# Mutating a nanobody against a Pseudonocardia activator domain protein

The target is a bacterial transcriptional activator domain-containing protein from Pseudonocardia.

Target sequence, possibly a single domain: MVDAGLARHPDSTVPDRIPVLLYLVELLAGTGDTARAAQVAAELRAHPLDAASAATLSEIELDVTVR

Starting nanobody, numbered sequentially like the target: EVQLVESGGGLVQPGGSLRLSCAASGYTSSIEVMGWYRQAPGKGREFVAAIARTGRAKYADSVKGRFTISRDNSKNTVYLQMNSLRAEDTAVYYCAAYIFSGGLIEYWGQGTQVTVSS

Backbone model:
């Protein structure tokens, strides 16, 4: 029953891009671009996230705030 | 708008314990991270601890093992259990809340004094 999730979408949808957007948030946070990191984080949270993705994003959000 | 109210500060002897609380009210559903900062006289504000909605937490090295941050999402309240207090922990402790939107939005409490003295 596992759908690859990507077979019918030549252009990525937001669920297909979640791993890439998480990587982008981490990069922006690490370079000190807090404003853009917060924007991408908000965009990610506008969509359903599985538990693993939500936990990863929370870690990044923590890193942004503790500076 | 978010409002933060700290409580639990006071005077305590070295080695003692205090528990700080910070209740958030207003538009609390968007708060992703809450935390504690402190500022001693003549010093800059320094990070103490922060906790995400998921319960993940981070601590300053100076307080690891002695302080524990926790969060009750149903009450929009964050706690700081401070054990093994030292004179250098003396400071005004500020609660902070963070919303991630078109940028990072920060809200701050008015602070609660913690004094560790013989």
């Amino acid at each position: 029953m596992v759908d690859a999730g990507l077979a019918r979408h030549p252009d990525s949808t937001v669920p297909d891009r979640i791993p890439v957007l998480l990587y982008l948030v981490e990069l922006l946070a690490g370079t000190g671009d807090t404003a853009r990191a917060a924007q991408v984080a908000a965009e990610l949270r506008a969509h359903p996230l599985d538990a693993a993705s939500a936990a990863t994003l929370s870690e990044i959000e923590l890193d942004v705030t503790v500076r | 708008e978010v409002q933060l109210v700290e409580s639990g500060g006071g005077l305590v002897q070295p080695g003692g314990s205090l528990r700080l609380s910070c209740a958030a009210s207003g538009y609390t559903s968007s708060i992703e991270v809450m935390g504690w900062y402190r500022q001693a006289p003549g010093k800059g504000r320094e990070f103490v601890a922060a906790i995400a909605r998921t319960g993940r937490a981070k601590y300053a090295d100076s307080v690891k093992g002695r302080f524990t941050i926790s969060r009750d999402n149903s009450k929009n309240t964050v706690y700081l259990q401070m054990n093994s207090l030292r004179a250098e922990d003396t400071a005004v402790y500020y609660c902070a809340a963070y919303i991630f939107s078109g940028g990072l939005i920060e809200y701050w409490g008015q602070g609660t004094q913690v004094t560790v003295s013989s």

However plausible they look, all structures and binding effects here are computed, not measured.

## V33T

Binder V33, in CDR1, packs against the target's helical residues E61, L62 and T65. Variant V33T shows a large loss in predicted affinity, so the starting design remains the incumbent, the best so far. No reliable pose emerges. Threonine is about the size of valine, which suggests that this spot tolerates a hydroxyl poorly in place of a methyl.

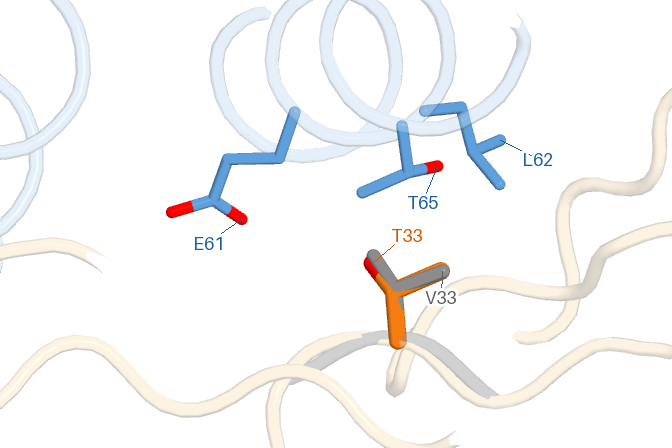
V33T overlaid on the incumbent's pose, with the old side chain gray, the new one orange, and target E61, L62 and T65 blue. Here and below, any dashes link polar atoms that lie close in one sampled model; some don't hold up in repeat predictions, and the text doesn't count them.

## Y98F

In CDR3, binder Y98 rests on target T65. Introducing Y98F increases predicted affinity, and this design becomes the incumbent. F98 keeps the same contact. The tyrosine hydroxyl had no hydrogen bond to the target, so removing it may spare the cost of burying a polar group.

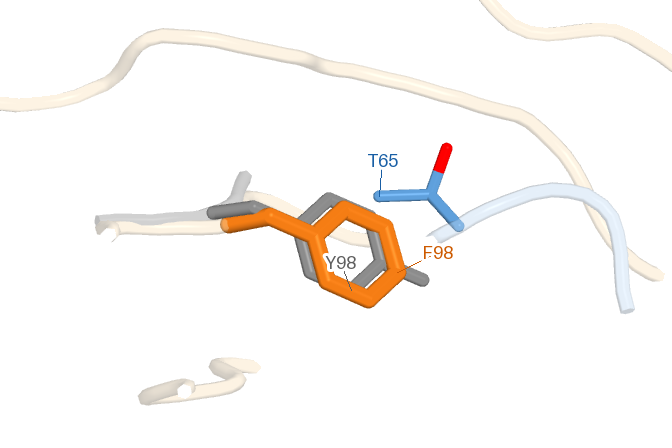
Y98F beside target T65.

## E32R

Binder E32, in CDR1, packs on target R45 and forms a salt bridge with it, but lies near the like charge of target E61. The modelled effect of E32R on binding is positive, and the mutation is carried forward. R32 packs on both residues, while binder F100 gains contact with target A42. The charge conflict moves to R45, so the benefit may come from better packing and a more favorable charge near E61.

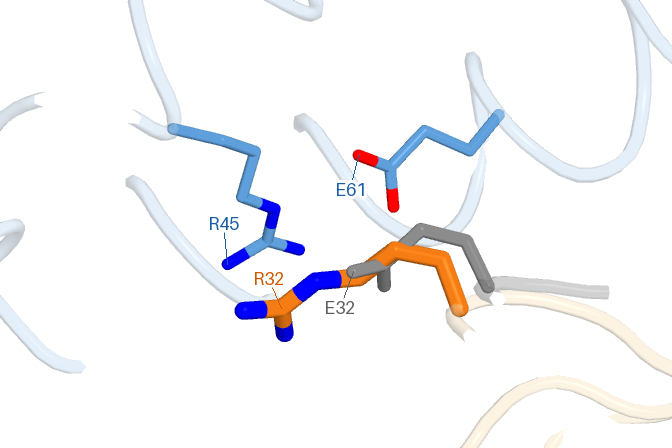
E32R with target R45 and E61.

## S101D

Binder S101, in CDR3, only grazes target A42. Variant S101D loses predicted affinity and is dropped. Aspartate makes no more contact than serine did. Binder R32 gains a salt bridge to target E61, but binder F100 leaves target A41 and A42, hinting that the new charge disturbs the loop.

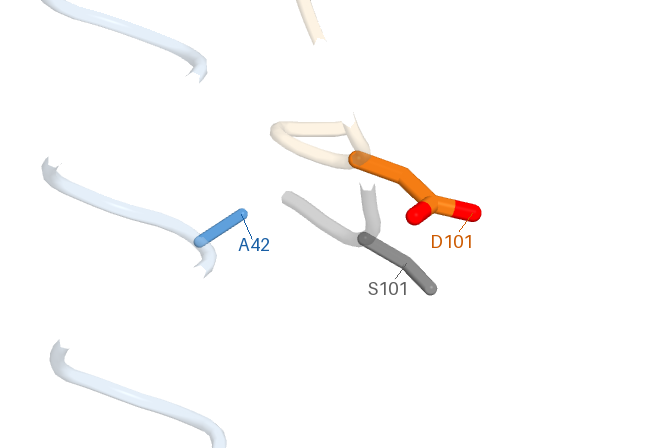
S101D near target A42.

## R32I

The incumbent's R32 lies against target R45 and E61. Introducing R32I decreases computed affinity, so arginine stays. Isoleucine packs only on E61, and binder F100 loses target A41 and A42. A short, uncharged side chain probably cannot span this charged patch as arginine does.

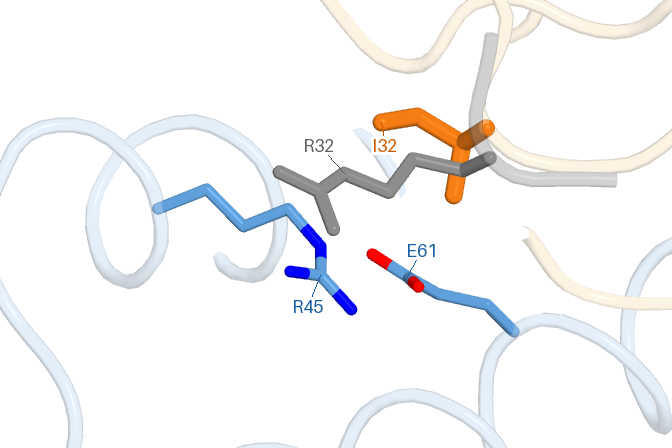
R32I with target R45 and E61.

## G103N

Binder G103, in CDR3, brushes target A38, Q39 and A42. The predicted effect of G103N is negative, and the incumbent stands. N103 packs on target A35 and binder R32 pairs with target E61, while binder F100 loses target A42. Glycine may allow a loop shape that a side chain hinders.

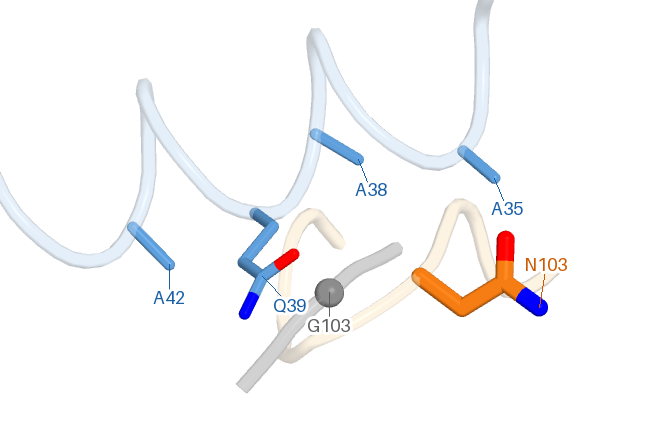
G103N with target A35, A38, Q39 and A42.

## F100Y

Binder F100, in CDR3, sits between two target helices, touching A38, A41, A42, E61, V64 and T65. Variant F100Y shows a large loss in predicted affinity and is set aside. Y100 hydrogen-bonds to target T65 and the E61 backbone but no longer packs on V64 or T65. Framework residue Y37 of the binder also loses its hydrogen bond to the T65 backbone. The new polar contacts apparently cannot repay the disruption of a largely nonpolar site.

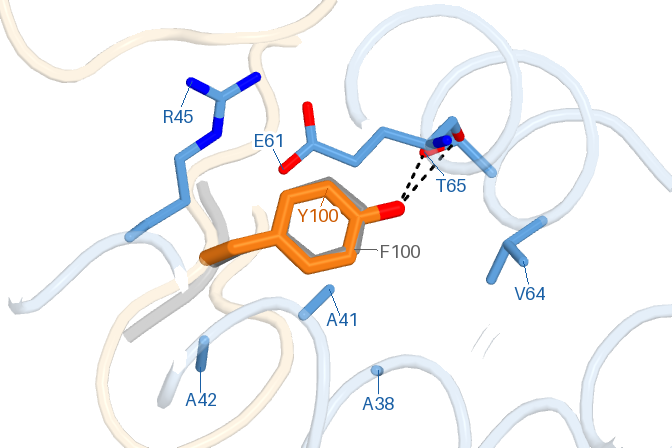
F100Y among target A38, A41, A42, R45, E61, V64 and T65.

## F98Y and E106D

Binder F98 packs on target T65, while E106, also in CDR3, has no consistent target contact. Introducing F98Y and E106D sharply decreases predicted affinity, and neither is kept. Y98 still touches T65, and D106 finds no stable partner. Restoring tyrosine undoes an earlier gain and probably contributes, but the contacts do not explain so large a drop.

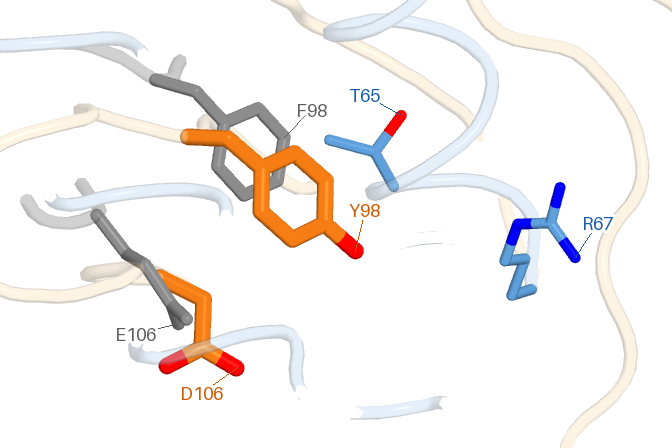
F98Y and E106D with target T65 and R67.

## A50G and T54D

In CDR2, binder A50 lightly touches target L62, and binder T54 lightly touches target S58. The computed effect of A50G with T54D is positive, and both enter the incumbent. G50 remains marginal, while D54 hydrogen-bonds to S58. Binder R32 trades packing on target E61 for a salt bridge, and binder F100 leaves target A41 and A42. The new polar contacts may explain the gain, though neither mutation can be credited alone. Evidently, losing those two alanine contacts need not mean a worse design.

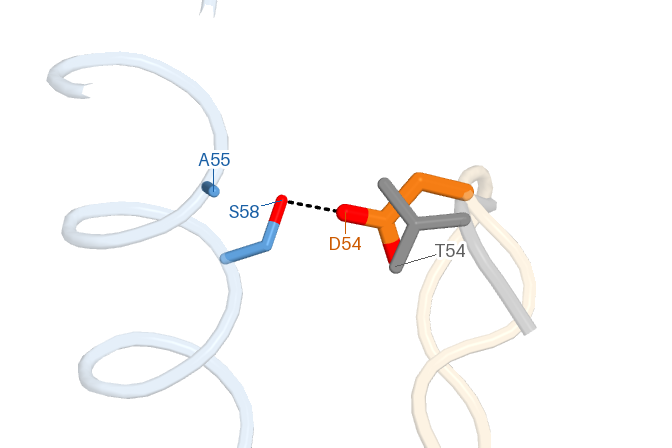
T54D with target A55 and S58.

## R32D and V33N

Binder R32 now pairs with target E61 and packs on R45, while binder V33 packs on target E61, L62 and T65. Variant R32D/V33N shows a large loss in modelled affinity and is discarded. D32 makes no lasting contact, and N33 replaces valine's packing with hydrogen bonds to T65 and the E61 backbone. Either the lost salt bridge or the lost nonpolar contact could be responsible.

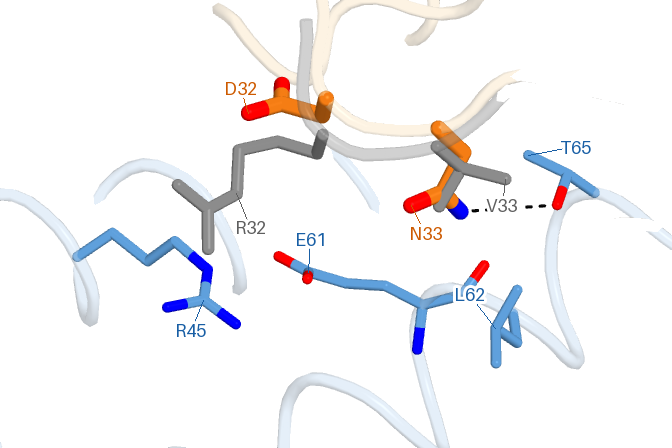
R32D and V33N with target R45, E61, L62 and T65.

## F98N

The incumbent's F98 presents its ring to target T65. Introducing F98N decreases predicted affinity, so phenylalanine stays. N98 still packs on T65, but a small amide probably covers it less well than the ring.

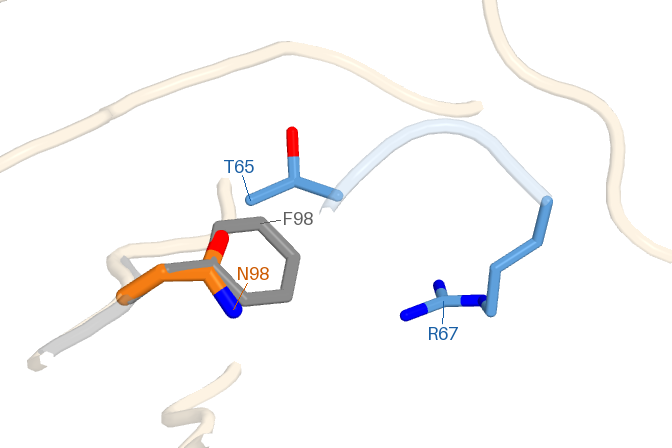
F98N with target T65 and R67.

## D54R and F100Y

Binder D54 hydrogen-bonds to target S58, and binder F100 packs on target A38, E61, V64 and T65. The predicted effect of D54R with F100Y is strongly negative, and the incumbent holds. The variant has no dependable pose. F100Y was already costly alone, so this design says little about arginine at 54.

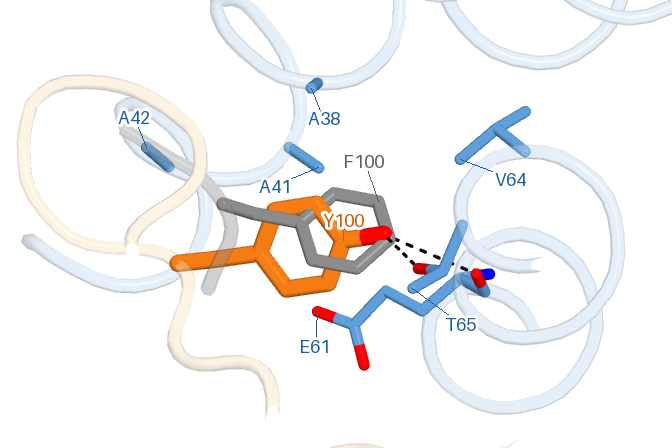
F100Y with target A38, A41, A42, E61, V64 and T65.

## K58T

Binder K58, in CDR2, forms salt bridges with target E59 and D63 and packs on L62. Variant K58T suffers a large loss in computed affinity and is dropped. Its placement on the target is uncertain. Threonine likely lacks both the reach and the charge to engage these two acids.

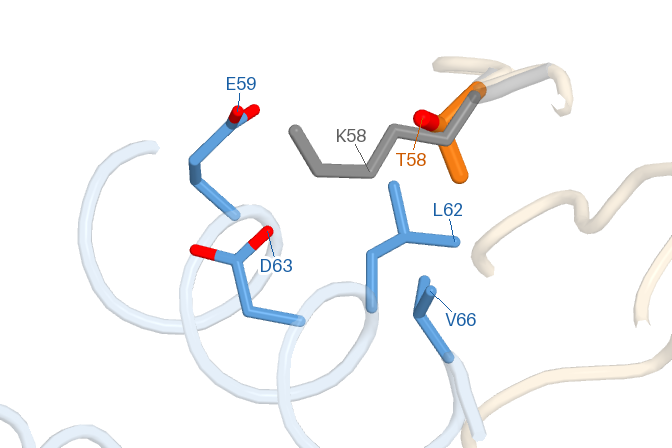
K58T overlaid on the incumbent's pose, with target E59, L62, D63 and V66.

## V33Y

The incumbent's V33 nestles against target E61, L62 and T65. Introducing V33Y greatly decreases predicted affinity, and valine is retained. No trustworthy pose is found, plausibly because the ring is too bulky to fit against the helix.

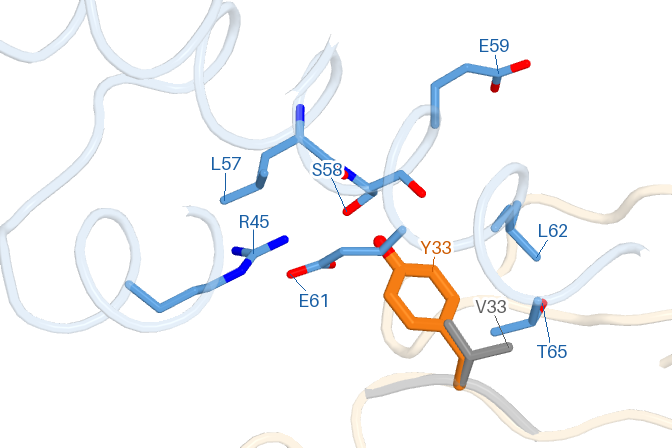
V33Y overlaid on the incumbent's pose, with target R45, L57, S58, E59, E61, L62 and T65.

## F98L

Binder F98 has target T65 as its one packing partner. The modelled effect of F98L is strongly negative, leaving the incumbent in place. L98 still touches T65, and binder F47 joins it there, but binder F100 loses that contact and binder K58 loses its salt bridge to target E59. Since leucine fares worse than asparagine, hydrophobicity alone cannot explain this position. The flat ring may help seat its neighbors.

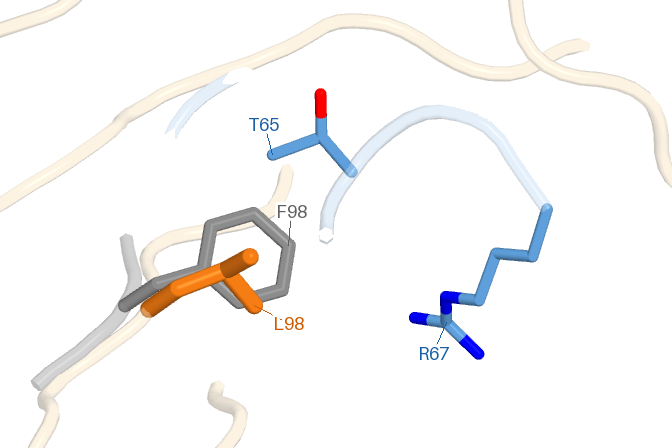
F98L with target T65 and R67.

## V33L

Binder V33 meets target E61, L62 and T65 with a compact, branched side chain. Variant V33L shows a large loss in predicted affinity and is not kept. L33 touches the same residues, but binder R32 swaps its salt bridge to target E61 for packing, and binder F100 shifts from target T65 toward A41. Even one extra carbon seems to crowd the site.

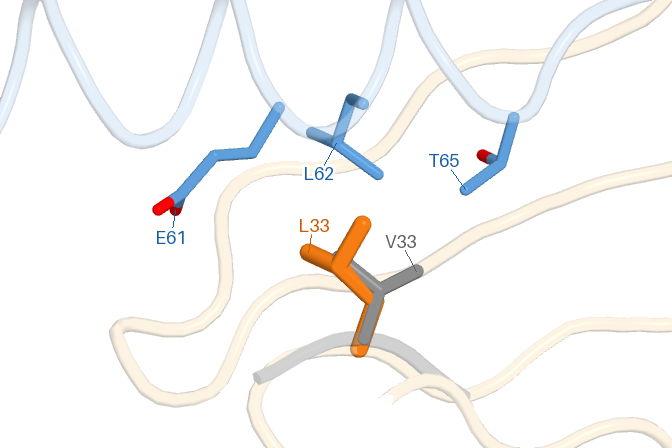
V33L with target E61, L62 and T65.

## F100I

The ring of binder F100 reaches target A38, E61, V64 and T65. Introducing F100I sharply decreases computed affinity, so the incumbent remains. I100 keeps only A38 and E61. Though nonpolar, it appears too short to reach V64 and T65, the same packing that tyrosine lost.

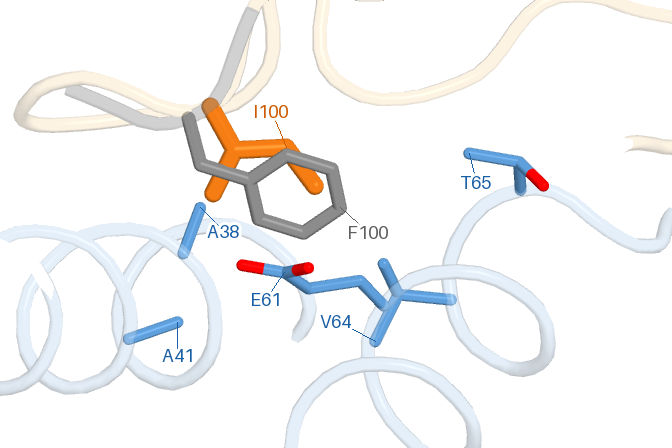
F100I with target A38, A41, E61, V64 and T65.

## R32Y and F98D

Binder R32 engages target R45 and E61, and binder F98 covers target T65. The predicted effect of R32Y with F98D is strongly negative, and both are discarded. No convincing pose results. The pair removes a salt bridging charge and puts an acid where a nonpolar ring is preferred, and either could account for the loss.

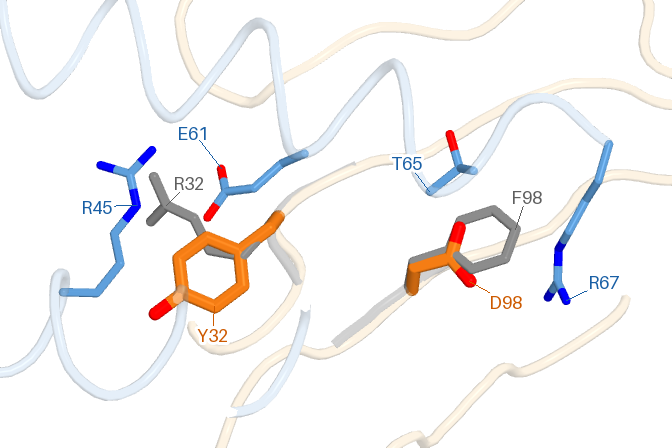
R32Y and F98D overlaid on the incumbent's pose, with target R45, E61, T65 and R67.

## R56Y

Binder R56, in CDR2, packs on target E59 and L62 and forms a salt bridge with E59. Variant R56Y shows essentially no change in predicted affinity, so the incumbent keeps arginine. Y56 preserves the packing, and binder F100 regains target A41, but neither position 56 nor binder K58 now forms a salt bridge with E59. Packing may matter more than charge at 56.

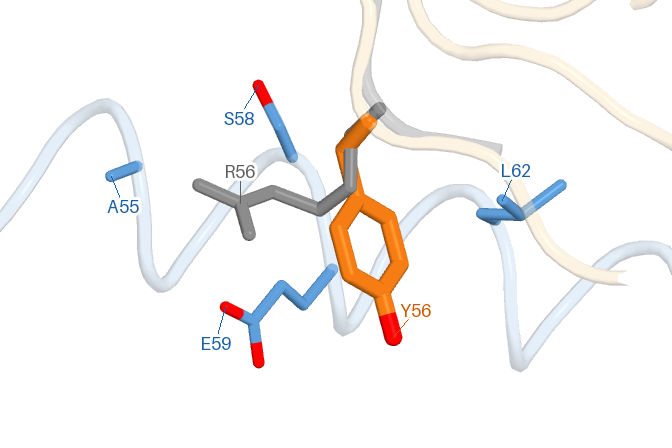
R56Y with target A55, S58, E59 and L62.

## What this target wants from a binder

The best design carries E32R, A50G, T54D and Y98F. It is predicted to bind far better than the starting nanobody, with moderate confidence in the modelled interface.

Final sequence: EVQLVESGGGLVQPGGSLRLSCAASGYTSSIRVMGWYRQAPGKGREFVAGIARDGRAKYADSVKGRFTISRDNSKNTVYLQMNSLRAEDTAVYYCAAFIFSGGLIEYWGQGTQVTVSS

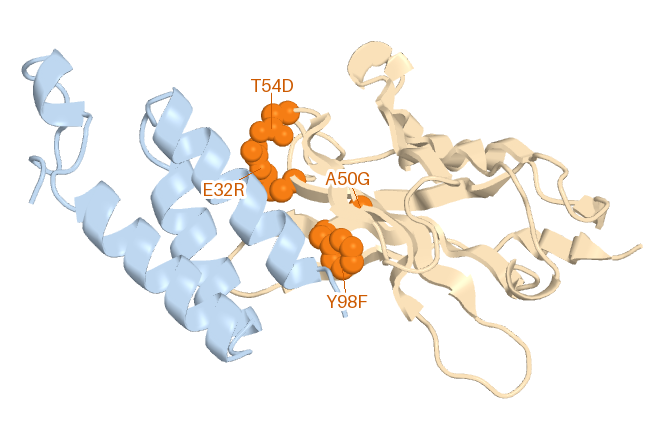
The final complex, with the target pale blue, the binder pale orange, and side chains that differ from the start as orange spheres.

The predictions favor a closely fitted nonpolar core around target E61, L62, V64 and T65. On the binder, that means valine at 33, where polar and larger replacements all fare much worse, and phenylalanine at both 98 and 100. Binder Y37, F47 and A52, never mutated here, add contacts to target T65, V66 and L62, respectively.

Around that core, they favor long, positive side chains facing the target's acids: binder R32 near E61, and binder K58 near E59 and D63. Position 56 accepts arginine or tyrosine. Binder D54, which bonds to target S58, is favored together with G50, and binder E106 pairs with target R67 in the final model. Serine at 101 and glycine at 103 are preferred to the replacements tried.

The predictions argue against adding hydroxyls to the core, exchanging its rings for aliphatic side chains, enlarging position 33 or replacing K58 with a short, neutral residue. They also warn against trading core packing for hydrogen bonds, since the designs that do so lose predicted affinity.